# Tuning a nanobody against a Nocardioides recombinase domain

The target is a Nocardioides protein containing a resolvase/invertase-type recombinase catalytic domain. The site is a patch of loops, helices and strands, with aromatic residues and prolines bordered by charged side chains.

Target sequence: MSNPRPVLLGYIRADVLKSASRIRRVQAQLASFAHREVFSLGTVYVEEGIDSGVFHSLLDELAHDDSVWGVVVPDLRHLTVVEQLLLRTRGDAAGIPLLIADHARGRLT

Starting nanobody: QVQLQESGGGLVQAGGSLRLSCVASGRTVEDLMTVWFRQAPGKERKFVAAIRDEKILYAESVKGRFTISRDNAKNTVHLQMNSLKPEDTAVYYCHSVDVGFGGAYWGKGTQVTVSS

Predicted structure:
């Protein structure tokens, strides 16, 4: 039995990280970031740099899984401008929250 | 610039109630995902409740006792806490994420102390 938290899906472009060991390390970093921000990390989608449809699969999970509340990426190099627009303009009333690990540290001043 | 202010904490006897408020400025709460969490001294942050649009989630330990809600006219998210127990004693924080990629924000916290 788990104590539920809102779930974030991860998204990583393999061509940005270039190695399997960096991908694993970044996945662990995303999990730690999500936990610190009081979320849990769900599926981490890894885009292999070919027209693989991986981003489309992420959008499908967002559309069909009510436990998913947002998306996390290591930084914006992992999303194209079109992908960023798709997340912001989905048909939900408020769009999809996007968190940027290690650099998304907005604080009250 | 987004700012969050919590209020409504205090000392209450077990079985009592408190209502916490998280007032946002710089963004409308409709454009925020808001999470309440709590932290007791020396312990990890614990998720309490979250609201985004029409979606609401509660931790099992508070389900049925706490209610999260949003008042768009006052740009405020509330946490109504009923049937309080000593184990609810903690600093309560609101944490919001801007859907417009404006970042994540934390309030400064409000102390809730439940005496037995």
């Amino acid at each position: 039995m788990s104590n539920p938290r809102p779930v974030l899906l991860g998204y990583i472009r393999a061509d940005v990280l270039k190695s399997a060991s960096r991908i694993r390390r970044v996945q662990a970093q995303l999990a730690s970031f999500a936990h610190r921000e009081v979320f849990s990390l769900g599926t981490v989608y890894v885009e292999e740099g070919i027209d693989s449809g991986v981003f489309h699969s992420l959008l499908d999970e967002l559309a069909h899984d009510d436990s998913v509340w947002g998306v996390v990426v290591p930084d914006l190099r992992h999303l194209t401008v079109v992908e960023q627009l798709l997340l912001r303009t989905r048909g939900d009333a408020a769009g999809i929250p996007l968190l940027i690990a290690d650099h998304a540290r907005g604080r009250l001043t | 610039q987004v700012q969050l202010q919590e209020s409504g904490g205090g000392l209450v006897q077990a079985g009592g109630s408190l209502r916490l408020s998280c007032v946002a400025s710089g963004r409308t709460v409709e454009d925020l995902m808001t999470v309440w969490f709590r932290q007791a001294p020396g312990k990890e942050r614990k998720f309490v409740a979250a609201i985004r649009d029409e979606k609401i989630l509660y931790a099992e330990s508070v389900k049925g006792r706490f209610t999260i809600s949003r008042d768009n006219a006052k740009n405020t998210v509330h946490l109504q806490m009923n049937s309080l127990k000593p184990e609810d004693t903690a600093v309560y924080y609101c944490h919001s994420v801007d859907v417009g990629f404006g970042g994540a924000y934390w309030g400064k916290g409000t102390q809730v102390t439940v005496s037995s």

All structures here are computed, and every verdict on binding is a prediction from a modeled interface, not a measurement. Numbering is sequential along each chain, with no antibody scheme.

At the start, binder Met33 and Val97 cover the patch around target Phe39 and Pro97, while binder Phe47 and Leu57 lie against target Pro4, Arg5 and Pro6. Each design mutates the working design, meaning the best nanobody so far.

## 1. M33Q+D53R+I56T+L57K

If I had to sum up the prediction for M33Q+D53R+I56T+L57K, it'd be "far worse". Binder Met33 and Leu57 both rest on target Trp69 beforehand, while positions 53 and 56 are peripheral. The variant has no reliable pose. Making two hydrophobic contacts polar is a plausible cause.

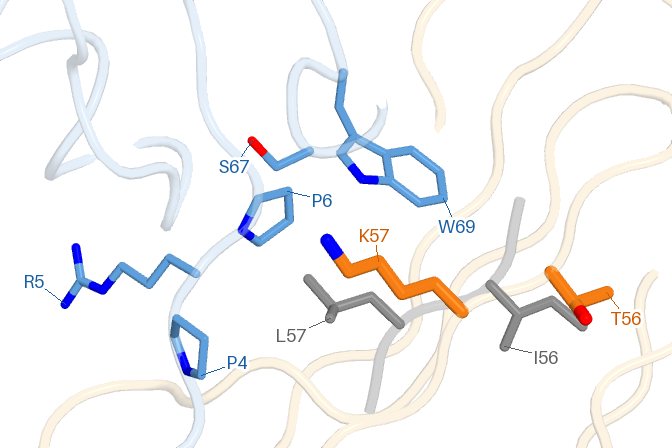
L57K and I56T near target Pro4, Arg5, Pro6 and Trp69, with old side chains gray, new ones orange and target residues blue. Dashes in these pictures mark polar contacts in a single prediction; only those that persist from model to model count as bonds in the text.

## 2. A59D

The predicted grip of the A59D variant loosens. Binder Ala59 only grazes target Asn3, whereas aspartate packs against it and adds a hydrogen bond. The contacts don't explain this loss.

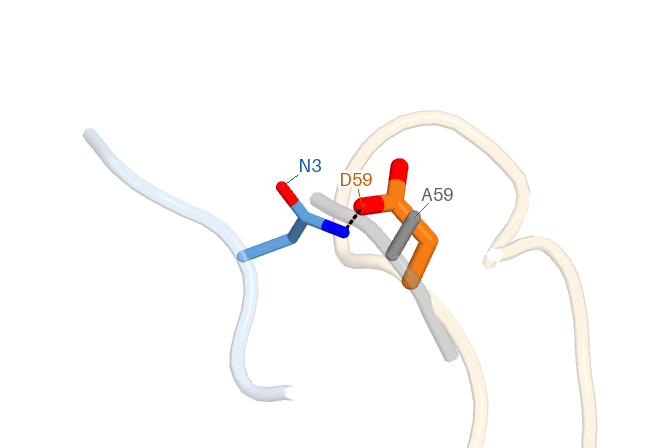
A59D beside target Asn3.

## 3. V97T+F101K

It seems that V97T+F101K is very unfavorable to predicted binding. Binder Val97 normally meets target Phe39, Pro97 and Leu99, and binder Phe101 meets target Gln84 and Arg88. No dependable pose emerges, perhaps because a hydroxyl enters a greasy patch while lysine approaches another positive charge.

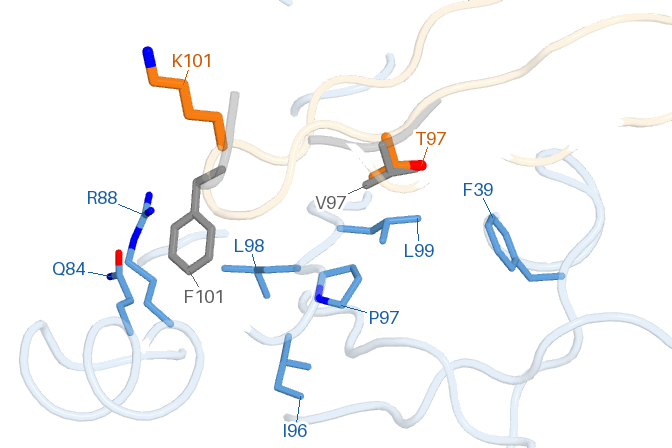
V97T+F101K with target Phe39, Gln84, Arg88, Pro97 and Leu99.

## 4. I51V+L57K

I51V+L57K is worth a look, because it severely impairs modeled binding. Binder Ile51 hardly reaches the target, but Leu57 fits between target Trp69 and the Pro4 to Pro6 loop. The variant can't be placed with confidence, and I suspect the charge at 57 more than the trim at 51.

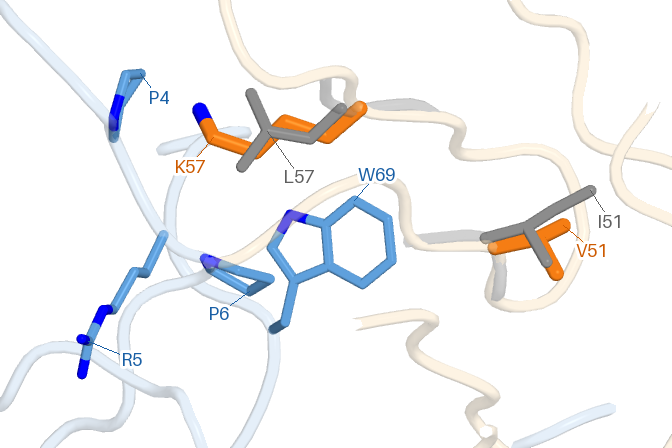
I51V+L57K with target Pro4, Arg5, Pro6 and Trp69.

## 5. K55L+F101M

What is modeled here is K55L+F101M, and it appears to impair binding badly. Leucine cannot supply binder Lys55's hydrogen bond to the target Val68 backbone, and methionine replaces the ring lying against target Gln84 and Arg88. The pose is uncertain, and either mutation could be responsible.

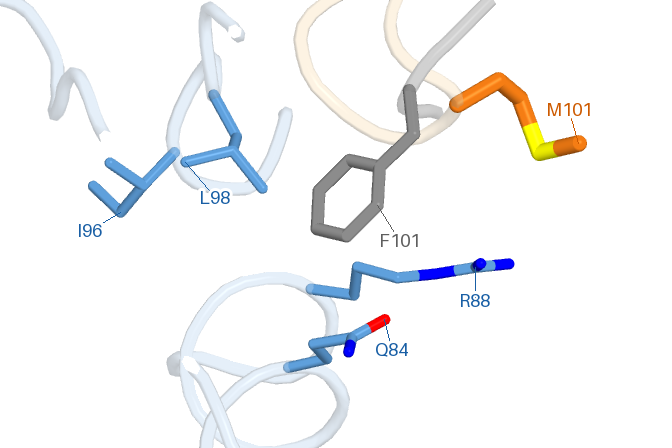
F101M laid onto the earlier pose, near target Gln84, Arg88 and Leu98.

## 6. L57Y

My summary of the prediction for L57Y is "far worse". Leucine's fit against target Trp69 and the proline loop gives way to an unreliable pose. This single mutation shows that position 57 is sensitive, probably because tyrosine is too bulky or too polar there.

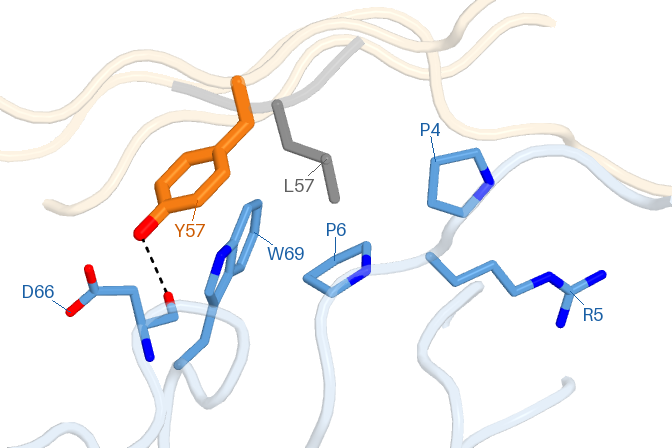
L57Y among target Pro4, Arg5, Pro6 and Trp69.

## 7. R52S+I56T+V99R+Y105F

The computed grip of the R52S+I56T+V99R+Y105F variant loosens. Binder Arg52 originally hydrogen-bonds to the backbone of target Trp69 and Gly95, and binder Val99 touches target Ala94, Ile96 and Pro97. Serine may be too short and arginine too polar for those respective jobs, though there's no trustworthy pose to check.

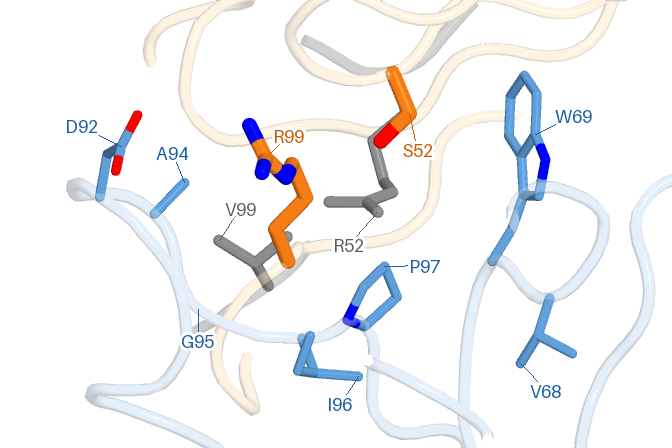
R52S and V99R near target Trp69, Ala94, Gly95 and Pro97.

## 8. R52I+K55N+Y58R+A59I

Placed in the working design, R52I+K55N+Y58R+A59I seems very unfavorable to computed binding. Binder positions 58 and 59 are marginal contacts, but Arg52 and Lys55 both donate hydrogen bonds to target backbone. Replacing both long donors may be why no convincing pose appears.

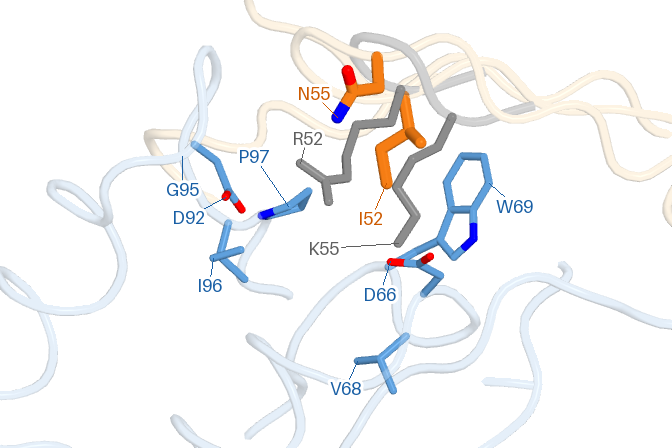
R52I and K55N laid onto the earlier pose, near target Val68, Trp69 and Gly95.

## 9. D31G+M33I

D31G+M33I is worth a look, because it improves predicted binding. Binder Ile33 keeps methionine's partners, target Phe39, Trp69 and Pro97, and binder Gly31 brushes target Ala94 where aspartate made no lasting contact.

Binder Val35 loses target Phe39, and binder Glu44 loses its hydrogen bond to target His35. A stiffer hydrophobe at 33 may outweigh that, but neither mutation is tested alone. Both carry forward.

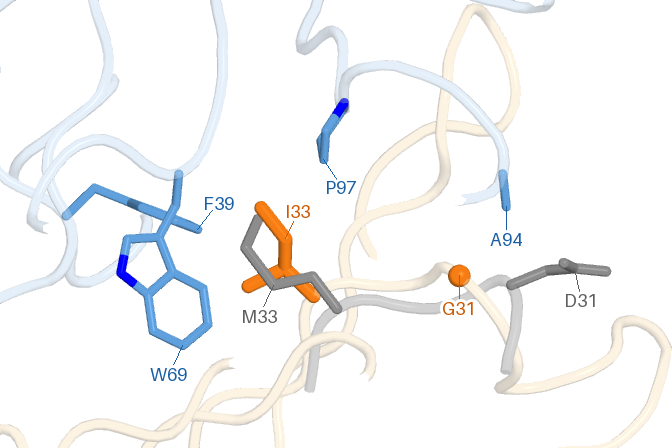
D31G+M33I with target Phe39, Trp69, Ala94 and Pro97.

## 10. I56L+G100R

Modeled next is I56L+G100R, which appears to impair binding. Binder position 56 skims target Trp69 either way. The new Arg100 sits near target Arg88, which glycine only brushed, so repulsion is a likely cause. Binder Lys55 also loses its contacts with target Asp66.

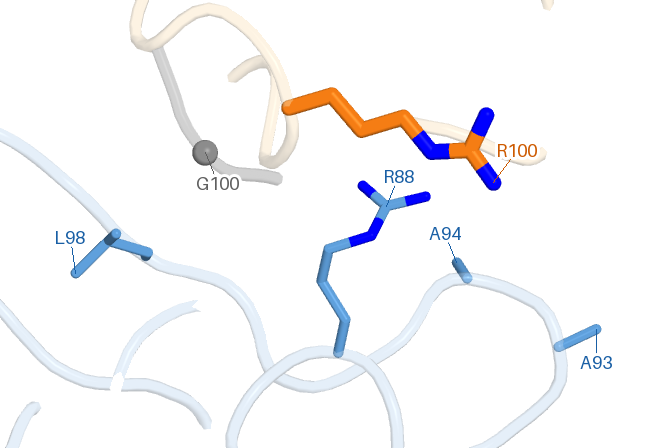
G100R near target Arg88, Ala94 and Leu98.

## 11. I33Q+L57K+D98G+V99I

In brief, the prediction for I33Q+L57K+D98G+V99I is "far worse". Binder Ile33 and Leu57, which cover the target's aromatic patch and proline loop, both turn polar, and no credible pose results. That echoes design 1, although the other two mutations may contribute.

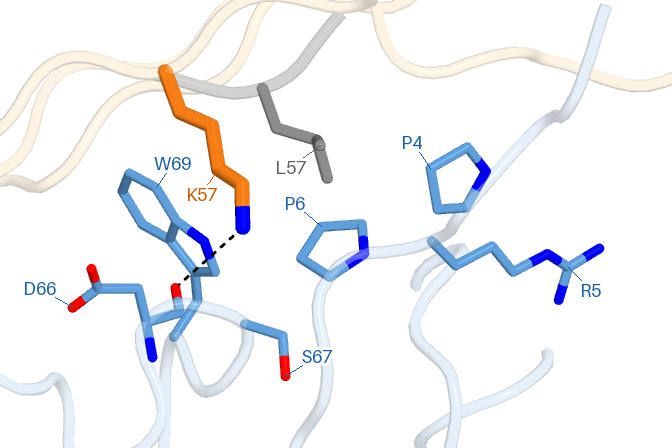
L57K near target Pro4, Arg5, Pro6 and Trp69.

## 12. I33S+R52V+A59G+F101V

The expected grip of the I33S+R52V+A59G+F101V variant loosens sharply. All four side chains shrink, including binder Ile33 and Arg52, which share target Trp69 and Pro97. The pose is unresolved, but lost packing and a lost hydrogen bond to target Gly95 are reasonable suspects.

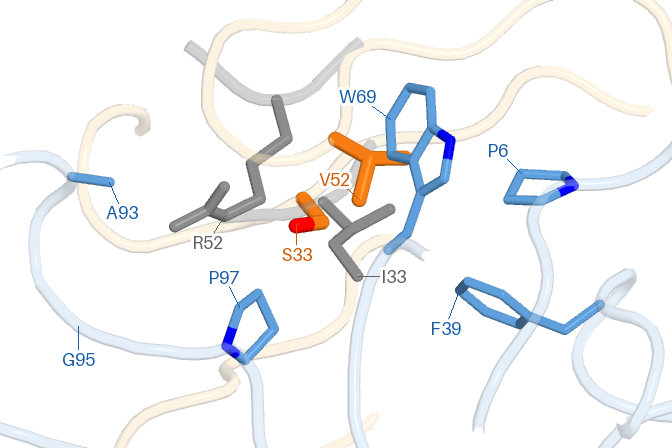
I33S and R52V laid onto the earlier pose, near target Phe39, Trp69, Gly95 and Pro97.

## 13. I33Q+V99I

It seems that I33Q+V99I is highly unfavorable to modeled binding. Both original residues touch target Pro97, and the variant has no reliable placement. Since V99I stays hydrophobic, I suspect glutamine's amide against target Phe39 and Trp69.

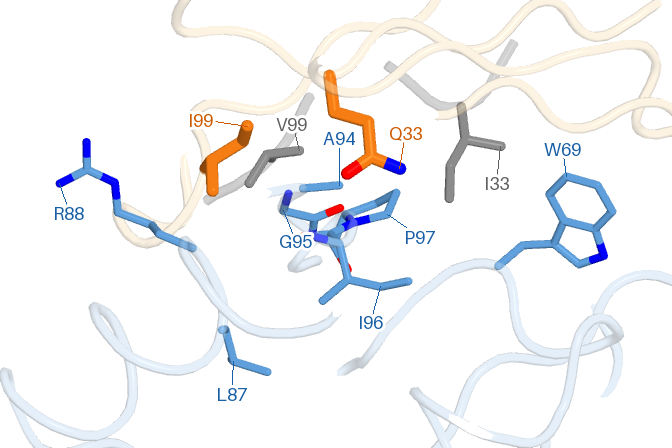
I33Q+V99I with target Trp69, Ile96 and Pro97.

## 14. L32R+K55R+V99P+A104S

L32R+K55R+V99P+A104S deserves a look, because it improves computed binding. Binder Arg55 keeps the hydrogen bond to target Val68 but drops the one to Asp66, while binder positions 32 and 104 make little or no contact.

Binder Pro99 rests on target Ala94, where valine met Pro97, and binder Gly100 gains a backbone hydrogen bond with target Ile96. Proline may preorganize CDR3, though nothing isolates its effect. All four mutations carry forward.

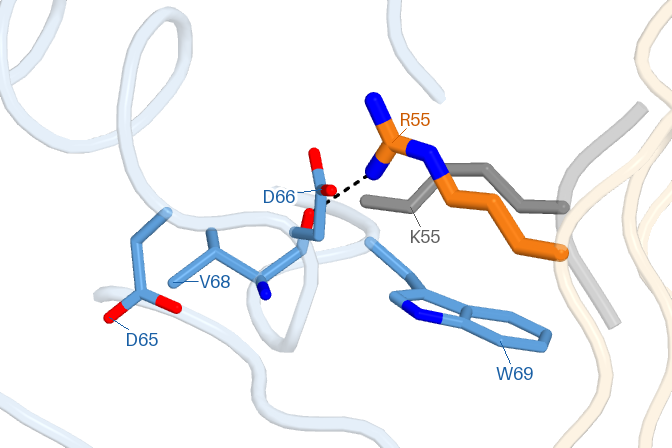
K55R beside target Asp66, Val68 and Trp69.

## 15. E30D+I51L

What is modeled in this case is E30D+I51L, and it appears to leave binding about the same. Binder positions 30 and 51 only graze target Ala94 and Trp69, respectively, before and after, so these conservative swaps probably disturb little. Neither is kept.

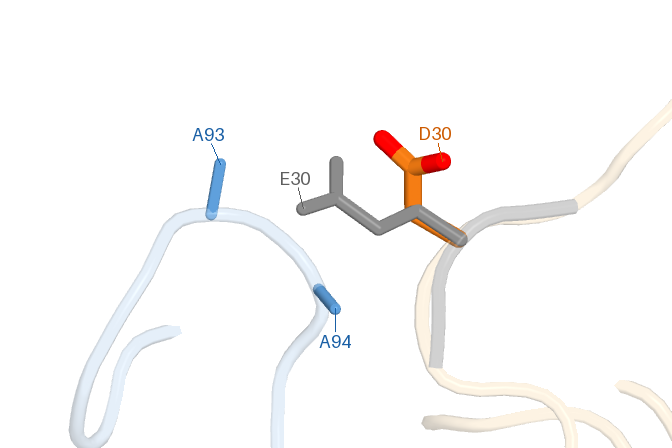
E30D near target Ala93 and Ala94.

## 16. F101G

If I had to sum up the prediction for F101G in a word, it'd be "better". The ring's packing against target Gln84 and Leu98 goes, as do binder Pro99's contact with target Ala94 and binder Gly100's hydrogen bond to target Leu98.

In exchange, binder Val35 regains target Phe39, and binder Val97 picks up target Pro97 and Leu98. Removing bulk may let the neighbors settle closer. F101G carries forward.

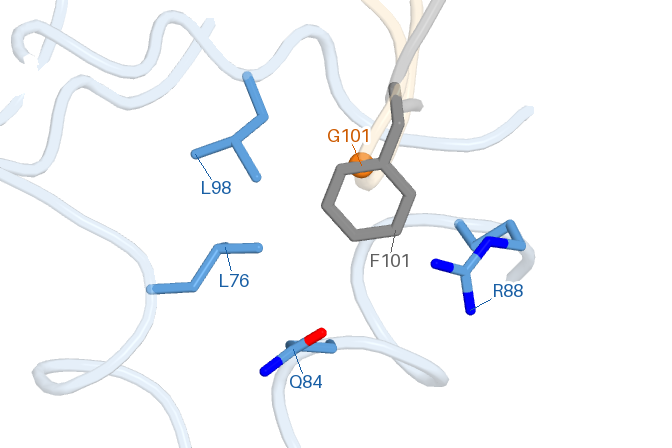
F101G with target Leu76, Gln84, Arg88 and Leu98.

## 17. L57I

The predicted grip of the L57I variant loosens greatly. Isoleucine keeps target Pro4, Pro6 and Trp69 but misses Arg5. Binder Phe47 loses target Pro4 and binder Gly100 loses a hydrogen bond to target Leu87, although binder Pro99 regains target Ala94. Since even an isomer does poorly, shape appears to matter as well as hydrophobicity.

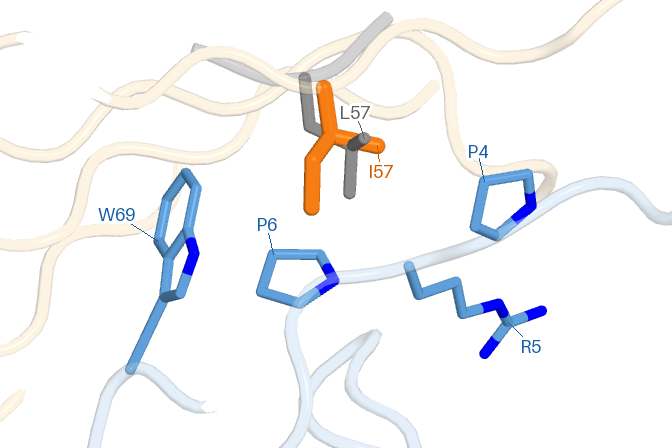
L57I among target Pro4, Arg5, Pro6 and Trp69.

## 18. G31I+D98Y

In the working design, G31I+D98Y seems very unfavorable to predicted binding. Neither new residue holds a contact, binder Asp98's backbone hydrogen bond with target Leu98 disappears, and the pose shifts. Binder Arg32 now reaches target Ala94 and Gly95, but that apparently can't offset the contacts lost by binder Val35, Arg52 and Val97.

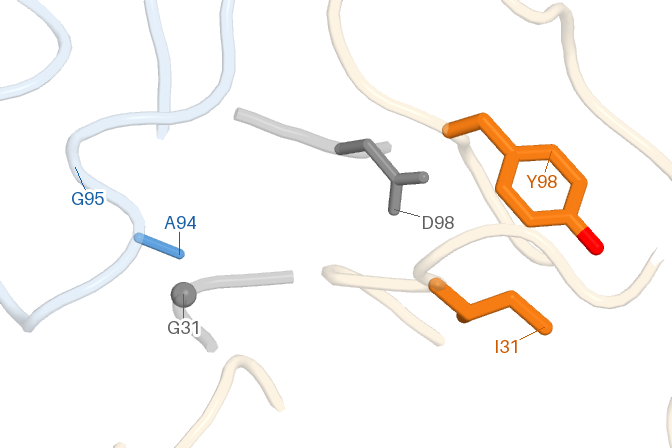
G31I+D98Y near target Ala94 and Gly95.

## What this target wants

The best overall is design 16, carrying D31G+L32R+M33I+K55R+V99P+F101G+A104S, and it is predicted to bind far better than the start.

Final sequence: QVQLQESGGGLVQAGGSLRLSCVASGRTVEGRITVWFRQAPGKERKFVAAIRDERILYAESVKGRFTISRDNAKNTVHLQMNSLKPEDTAVYYCHSVDPGGGGSYWGKGTQVTVSS

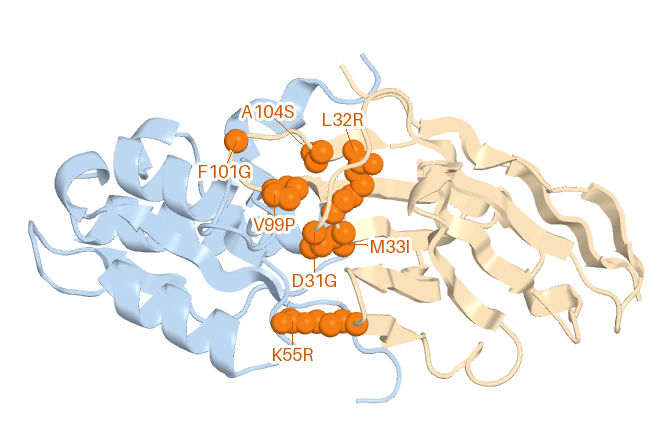
The final complex, with the target pale blue, the binder pale orange and side chains that differ from the start as orange spheres.

The predictions favor a hydrophobic core, with binder Ile33 and Val97 over target Phe39 and Pro97. Position 57 needs leucine against target Trp69 and the proline loop, as every replacement tried fares badly. Long hydrogen-bond donors seem to suit binder positions 52 and 55, where they reach target backbone. Binder Phe47, His95 and Trp106 also contribute contacts, but are never varied.

In CDR3, the models favor Pro99, Gly100 and Gly101, with the backbone of binder positions 98 and 100 bonding to target Leu87, Ile96 and Leu98. They argue against polar residues in the core, positive charge beside target Arg88, and trading central packing for new hydrogen bonds at the rim.